# Changes to a minibinder against a CdiI immunity domain protein

The target was a CdiI immunity protein domain-containing protein from Alicyclobacillus cellulosilyticus.

Target sequence: MRSHLQYGEVINLIMENLNHLKDFLVGYWHMDVESTESGLKDVFKEMDKDAIQKMVLLIDRFLGSTDIDEDKIKFIEYCTDVYYPDMEPIQWLKHIREKLYDYVVRH

Starting binder, 88 residues: PAAFLIRAMREFLEEVPIEDLRVFLDILERMLDAVRRAEIRGGEIYLRVEDPQGNTIHEMDIPEEEVDRFIRDLEELIRRARERLAAS

Backbone model:
């Protein structure tokens, strides 16, 4: 009983930040999303400033990690089923990060 | 992606309290054992990690071409976790 919760709790802690980023990207830019801008409007409508600021930090951690670019690209493409031919996936995520940051600082 | 699980575990290893390190190490060892036993089907393996009671605590599909790197990264994490335990 207790060992089951402890193992599951450790896995949950390991995955917490990655799952938060995954859920964010999936929630706003996977299926039924018309554009990058449409997703951003939904973010600003639904998330408070503190939650957006936390997401900026998670994106910065992801972008700044030592993972090779190919792995980062695969993650972004896995989370977002949106076809954006105008930007490379890493550039796109940097663009999202900048829009979130700008929103946070304007308040 | 398998590489992102490795990154998450590497970050966790740097911050994990000693009290949780033994459980973390056991998870890593179970994960390595599971991936080594898995059979490739349709270009992927199915990784299922269990606790000691047989409950699934994590599962994912790993493309065949990512398996060797995943195994090597797990082995490195296990070595580092063991070194931290020995130093404590």
């Amino acid at each position: 009983m207790r060992s089951h919760l402890q193992y599951g709790e450790v896995i949950n802690l390991i995955m917490e930040n990655l799952n938060h980023l995954k859920d964010f990207l999936v929630g706003y830019w996977h299926m039924d999303v018309e554009s990058t801008e449409s997703g951003l409007k939904d973010v600003f409508k639904e998330m408070d400033k503190d939650a957006i600021q936390k997401m900026v930090l998670l994106i910065d951690r992801f972008l700044g990690s030592t993972d090779i670019d190919e792995d980062k690209i695969k993650f972004i493409e896995y989370c977002t089923d949106v076809y954006y031919p105008d930007m490379e996936p890493i550039q796109w995520l940097k663009h999202i990060r900048e829009k979130l940051y700008d929103y946070v600082v304007r308040h | 992606p398998a590489a992102f699980l490795i990154r998450a575990m590497r970050e966790f290893l740097e911050e994990v309290p000693i009290e949780d390190l033994r459980v973390f190490l056991d998870i890593l060892e179970r994960m390595l054992d599971a991936v080594r036993r898995a059979e490739i089907r349709g270009g992927e393996i199915y990784l299922r990690v269990e606790d000691p009671q047989g409950n699934t605590i994590h599962e994912m599909d790993i493309p065949e071409e990512e398996v060797d790197r995943f195994i090597r990264d797990l082995e490195e994490l296990i070595r580092r976790a063991r070194e931290r335990l020995a130093a404590s």

All structures and outcomes here were computed by a structure prediction model, and none was checked by experiment.

## Round 1: E11L

E11L loosened the binder's predicted hold on the target compared with the starting design. In the binder's first helix, E11 had formed a salt bridge with target R61, whereas leucine only grazed R61, F62 and S65. Binder R10 gained a salt bridge to target D67, but binder E66 lost one to target K74. The leucine probably buried too little surface to repay its lost charge pairing.

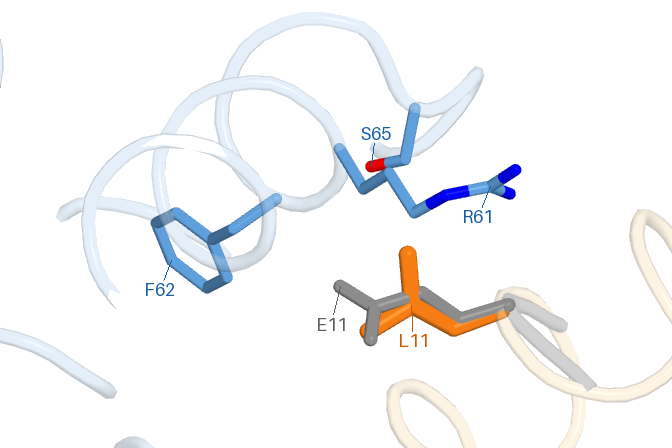
E11L near target R61, F62 and S65, with the old binder laid onto the new pose, the old side chain gray, the new one orange and target residues blue. These views use one predicted model apiece and draw its polar contacts as dashes; the text follows the consensus of the predictions, so the two can differ.

## Round 2: A8I

The A8I variant was expected to bind more weakly than the best design so far, still the starting one. A8, in the first helix, had rested against target I14. With isoleucine the binder could not be placed reliably, so crowding by the larger, branched side chain was only a possible explanation.

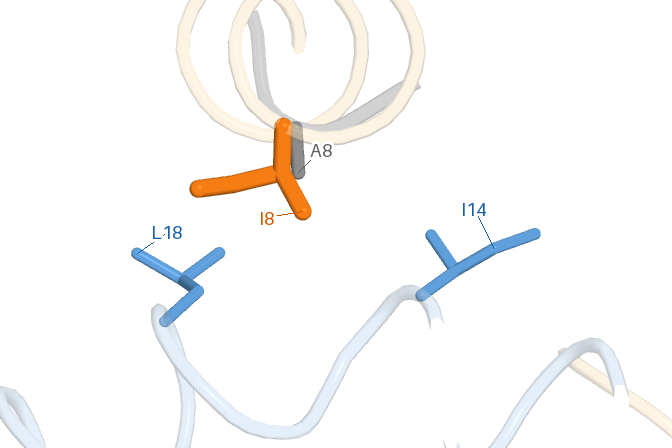
A8I with target I14 and L18.

## Round 3: F24Q and R69E

Predicted affinity with F24Q and R69E fell far below that of the best design so far. F24, in the second helix, had touched target I14, and R69, in the third, had paired with target D71. No dependable pose emerged. Either a polar amide beside I14 or a negative charge facing D71 could have been responsible.

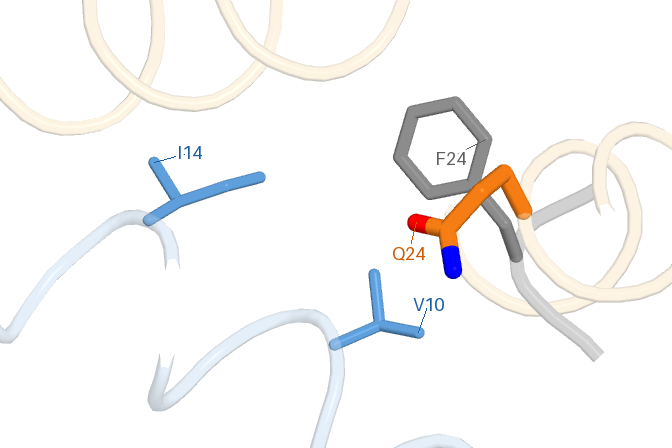
F24Q with target V10 and I14.

## Round 4: F12Y and E19Y

Together, F12Y and E19Y were predicted to be roughly neutral and were not kept. Tyrosine at first-helix position 12 retained phenylalanine's contacts with target V10, L13 and I14, suggesting room for a hydroxyl. In the second helix, E19 had no steady partner, and Y19 merely brushed target M1 through H4.

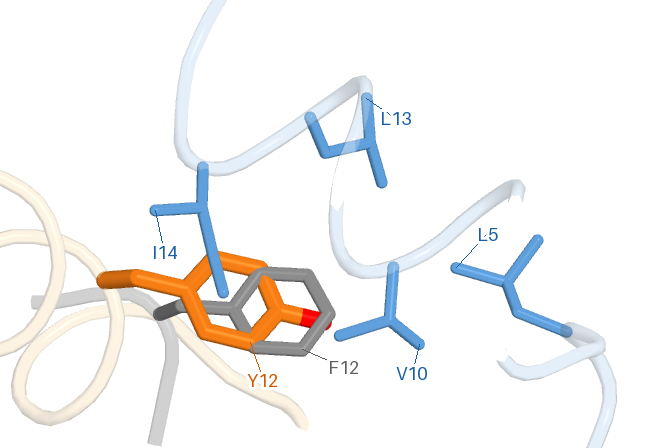
F12Y with target L5, V10, L13 and I14.

## Round 5: F12P and E19I

The variant with F12P and E19I was predicted to associate far less readily than the best design so far. Its placement was uncertain. Proline removed the ring that had covered target V10, L13 and I14, and it cannot donate a helical backbone hydrogen bond. That made it a likelier cause than isoleucine at the largely unengaged position 19, though neither was tested alone.

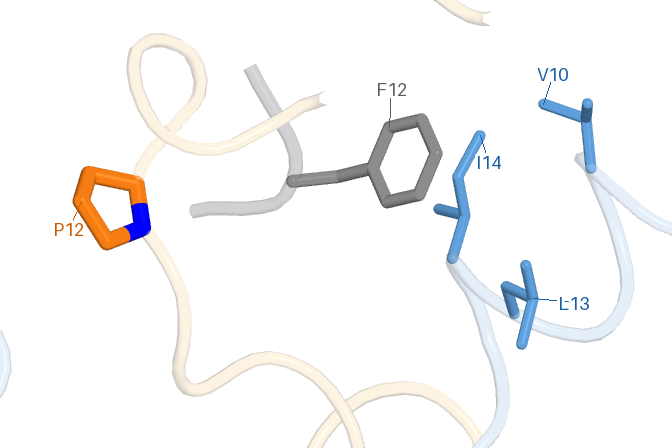
F12P near target V10, L13 and I14, with the variant laid onto the earlier design's pose.

## Round 6: D51Y

D51Y left the modelled stability of the complex about the same and was not kept. This binder loop position had touched target Y7, and tyrosine reached I11 as well. Meanwhile binder I57 lost contact with both, and binder H58 with I11. The ring seemed to take over surface that was already covered.

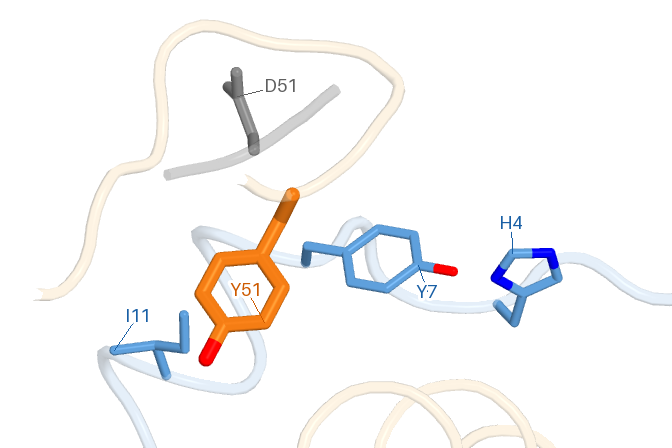
D51Y with target H4, Y7 and I11.

## Round 7: F4Y and R30H

F4Y with R30H weakened the predicted grip relative to the best design so far. F4, early in the first helix, had lain among target L18, F62, D71, K72 and F75. Tyrosine kept L18 and F75 and hydrogen-bonded to the K74 backbone, but lost the rest. Position 30, in the second helix, only skimmed target Y7 with either side chain, so the altered fit at position 4 was the more plausible cause.

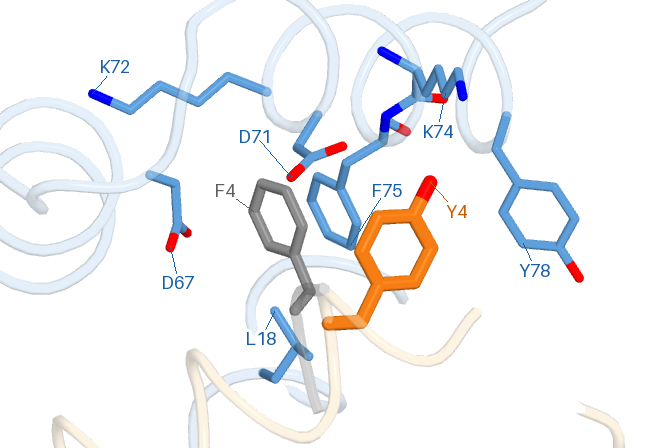
F4Y with target L18, D71, K72, K74 and F75.

## Round 8: A3G and E11L

One would have expected the variant with A3G and E11L to bind less tightly than the best design so far. Glycine gave up the contact between first-helix A3 and target D71, and it also tends to weaken helices. L11 leaned on target R61 without E11's salt bridge. Binder E15 picked up a bridge to R61, which apparently did not compensate.

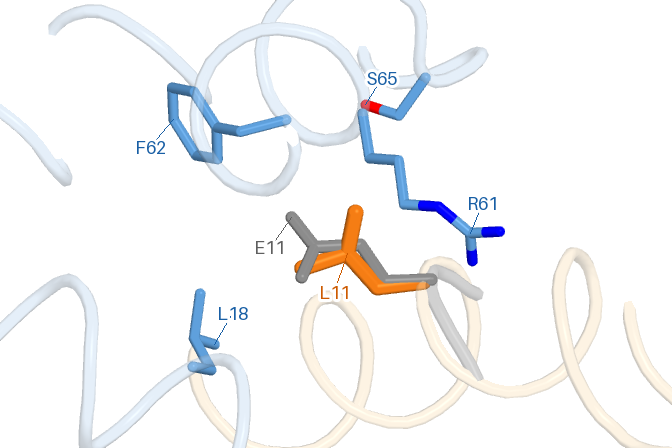
E11L near target L18, R61, F62 and S65, with the old binder laid onto the new pose.

## Round 9: F12V and H58W

F12V and H58W gave about the same computed affinity as the best design so far and were not kept. Valine retained target L13 and I14 but lost V10. In the binder's second strand, tryptophan extended H58's contact with target I11 to I14 and M15, while binder R7 lost its salt bridge to target D67. Gains and losses may have cancelled.

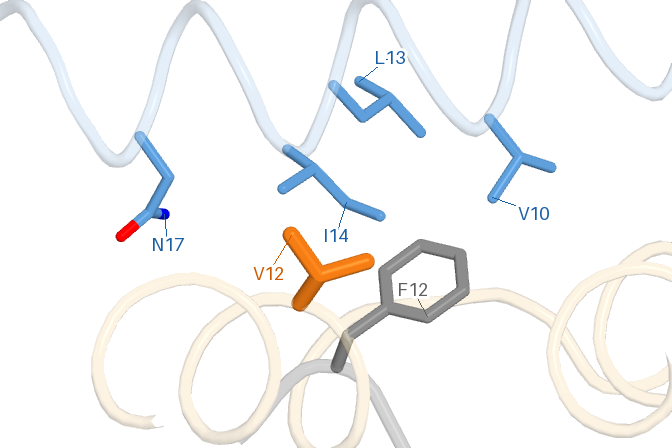
F12V with target V10, L13, I14 and N17.

## Round 10: R7I

R7I was predicted to benefit binding greatly, and this variant became the best design so far. R7, in the first helix, had lain against target S65 and formed a salt bridge with D67. Isoleucine instead contacted L18, F62, D67 and D71. Binder F4 left target L18 and gained K74 and Y78, while binder A8 reached target M15. Covering nonpolar L18 and F62 was probably worth more than a salt bridge that had to compete with water.

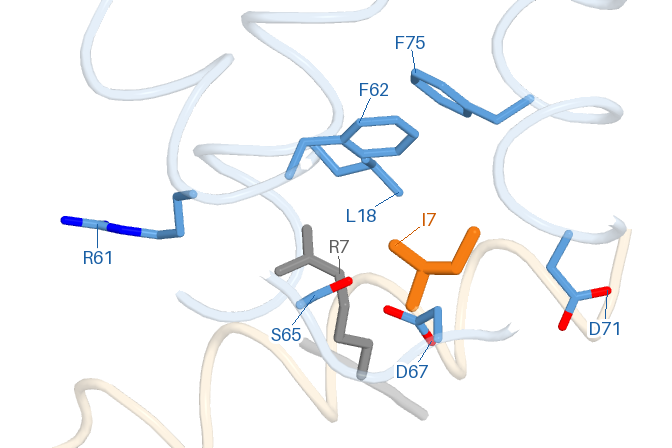
R7I with target L18, F62, S65, D67 and D71.

## Round 11: F4M and E11D

The variant adding F4M and E11D was predicted to associate far less readily than the R7I design. Methionine kept target F75 and Y78 but exchanged K74 for L18. D11 made a salt bridge with target R61, which E11 had only touched in this background. Elsewhere, binder A8 lost target M15, and binder D73 came close to the like-charged target D71. Repulsion, loss of the ring or aspartate's poor helix propensity could each have contributed.

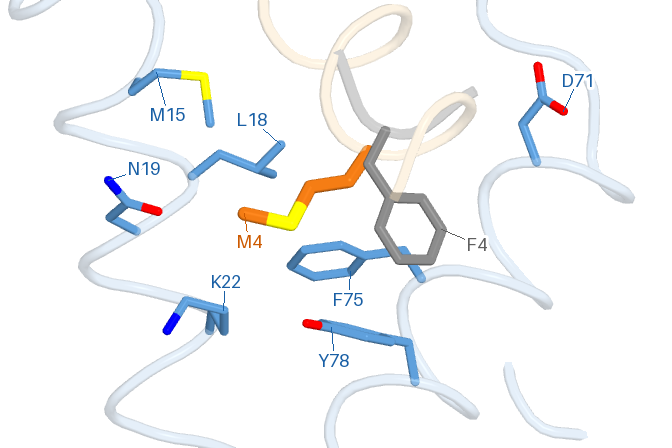
F4M with target M15, L18, D71, F75 and Y78.

## Round 12: D20S

D20S left the predicted stability of the complex essentially unchanged and was not kept. D20, in the second helix, had touched target L5 and hydrogen-bonded to its backbone. Serine did neither and only grazed target V10, suggesting that those contacts contributed little.

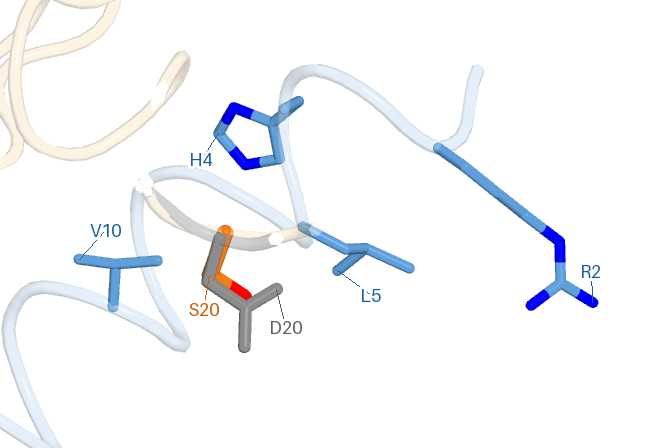
D20S with target H4, L5 and V10.

## Round 13: D26P

D26P made the modelled hold looser than in the best design so far. D26 had rested against target Y7 and hydrogen-bonded to it, while proline hardly reached it. Binder F12 and V23 both lost target V10, although new contacts formed near the target's N-terminus. Proline probably distorted the second helix as well as removing the hydrogen bond.

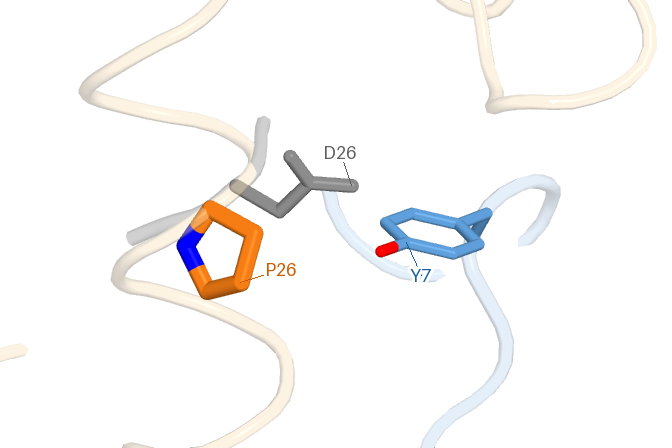
D26P with target Y7.

## Round 14: F4W

The F4W variant was expected to bind more weakly than the best design so far. Tryptophan kept phenylalanine's contacts with target F75 and Y78, lost K74 and found no new partner. The larger ring system seemed to fit this site less well.

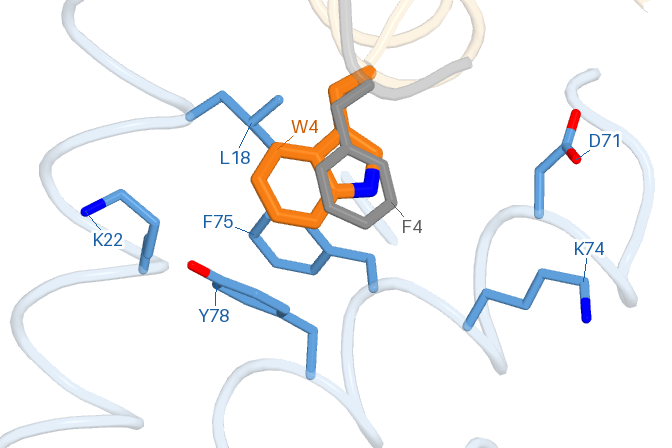
F4W with target L18, K74, F75 and Y78.

## Round 15: A3G and F4Q

Computed affinity with A3G and F4Q trailed the best design so far by a wide margin. Glycine retained only a faint contact with target D71, and glutamine kept F75 but lost K74 and Y78. Binder I7 also lost target L18, and binder A8 lost M15. A more flexible, less hydrophobic start to the helix may have unsettled its neighbors, but the two changes could not be separated.

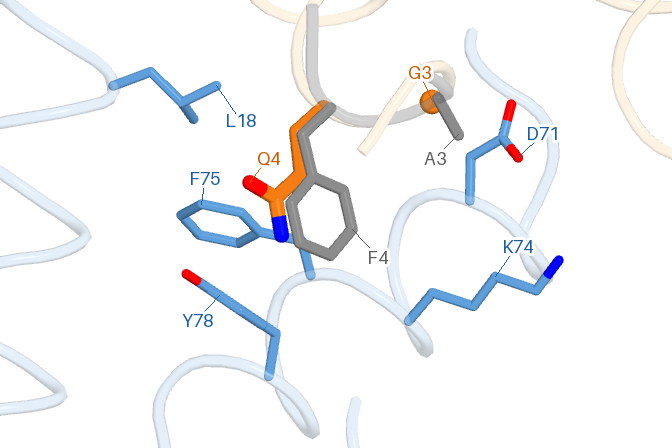
F4Q and A3G with target L18, D71, K74, F75 and Y78.

## Round 16: M9L and E11L

M9L with E11L was predicted to improve binding, and both were carried forward alongside R7I. In the first helix, L9 settled against target I14, which M9 had only brushed in the R7I design. L11 kept contact with target R61, added N17 and made a backbone hydrogen bond to R61. Binder E14 gained a salt bridge with R61, and binder R10 a hydrogen bond to target T66, while binder D20 lost its hydrogen bond to target L5.

E11L had been unfavorable in the starting design, where it removed a salt bridge. After R7I that bridge was already absent, so leucine may have cost less. M9L could also have supplied the gain.

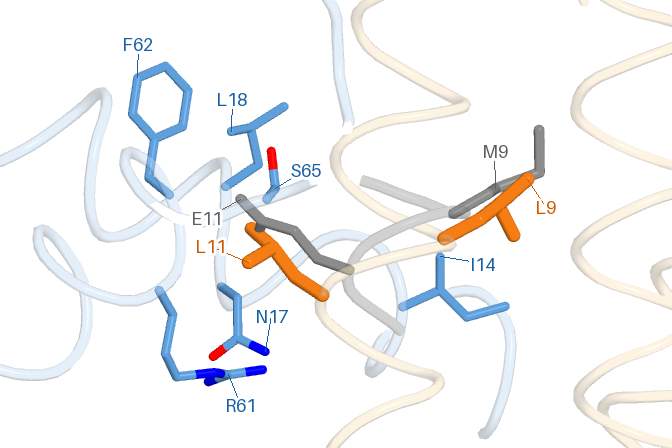
E11L and M9L with target I14, N17, L18 and R61.

## Round 17: F4R and F24Y

The variant with F4R and F24Y was predicted to associate about as readily as the new best design and was not kept. Arginine lost target K74 but still lay against F75 and Y78, plausibly because its long chain and flat, charged tip suit aromatic rings. Y24 preserved the contact with target I14, and binder N55 gained a hydrogen bond to target H4. The contacts did not fully explain why this pair was tolerated when other replacements of F4 had fared worse.

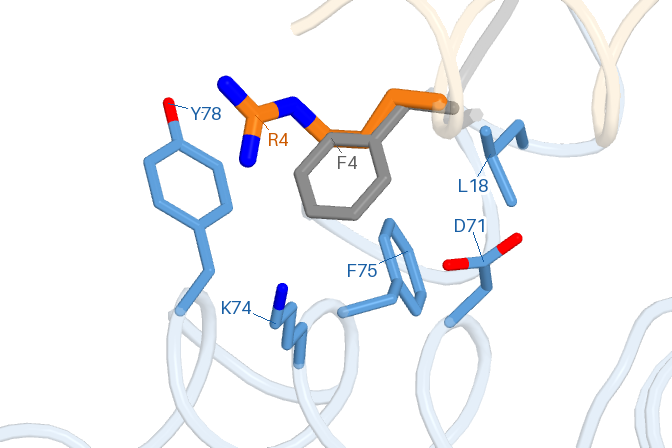
F4R with target L18, K74, F75 and Y78.

## Round 18: R10E and E15A

R10E with E15A destabilized the modelled complex relative to the best design so far. In the first helix, R10 had formed a salt bridge with target D67 and a hydrogen bond to T66. Glutamate still hydrogen-bonded to this loop but could not pair with its negative charge. A15 lost E15's hydrogen bond to target N17 and salt bridge with R61, and binder E14 also lost its bridge to R61. Poorer charge matching was the likely cause, with each change's share unknown.

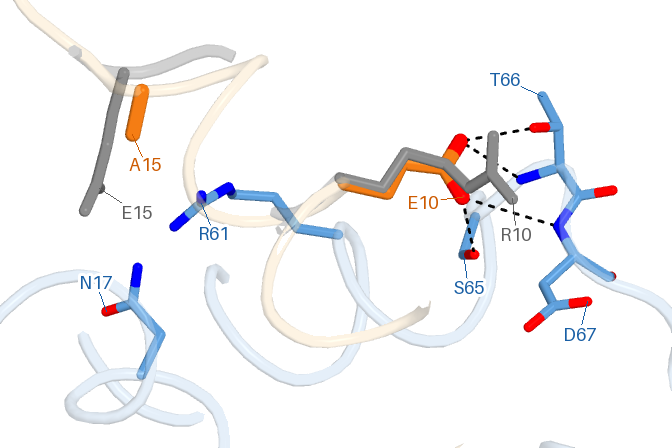
R10E and E15A with target N17, R61, T66 and D67.

## The resulting design

The best design overall carried R7I, M9L and E11L. It had a confidently modelled interface and was predicted to bind far better than the starting design.

Final sequence: PAAFLIIALRLFLEEVPIEDLRVFLDILERMLDAVRRAEIRGGEIYLRVEDPQGNTIHEMDIPEEEVDRFIRDLEELIRRARERLAAS

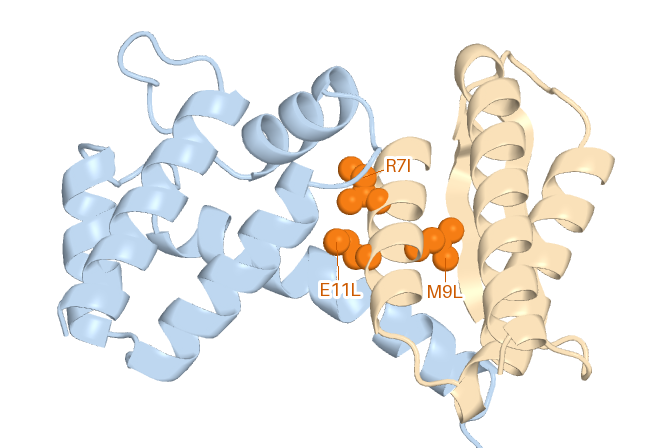
The final complex, with the target pale blue, the binder pale orange and the side chains that differ from the start as orange spheres.

## What the predictions favored against this target

The predictions favored a first helix with well-fitted nonpolar side chains. The clearest gain came from isoleucine at binder position 7, against target L18 and F62. Position 8, facing target I14, M15 and L18, preferred alanine to isoleucine. Leucines at 9 and 11 helped as a pair once I7 was present. Phenylalanine suited position 4, against target F75 and Y78, and arginine was tolerated there alongside F24Y. Position 12, over target V10, L13 and I14, accepted phenylalanine or, in paired changes, tyrosine or valine.

Around this core, the favored design matched the target's charges: binder R10 with target D67, binder E14 and E15 with target R61, and binder R69 with target D71. Its second helix covered target Y7, V10 and I14 with V23, F24 and I27, while D26 hydrogen-bonded to Y7. Extra bulk at binder 51 or 58 brought no evident gain, and D20 appeared dispensable.

The predictions argued against tryptophan at 4, isoleucine at 8 and proline at 26. Paired changes also cautioned, less conclusively, against glycine at 3, tyrosine, methionine or glutamine at 4, aspartate at 11, proline at 12, glutamine at 24, and removing or reversing the charges that complemented the target.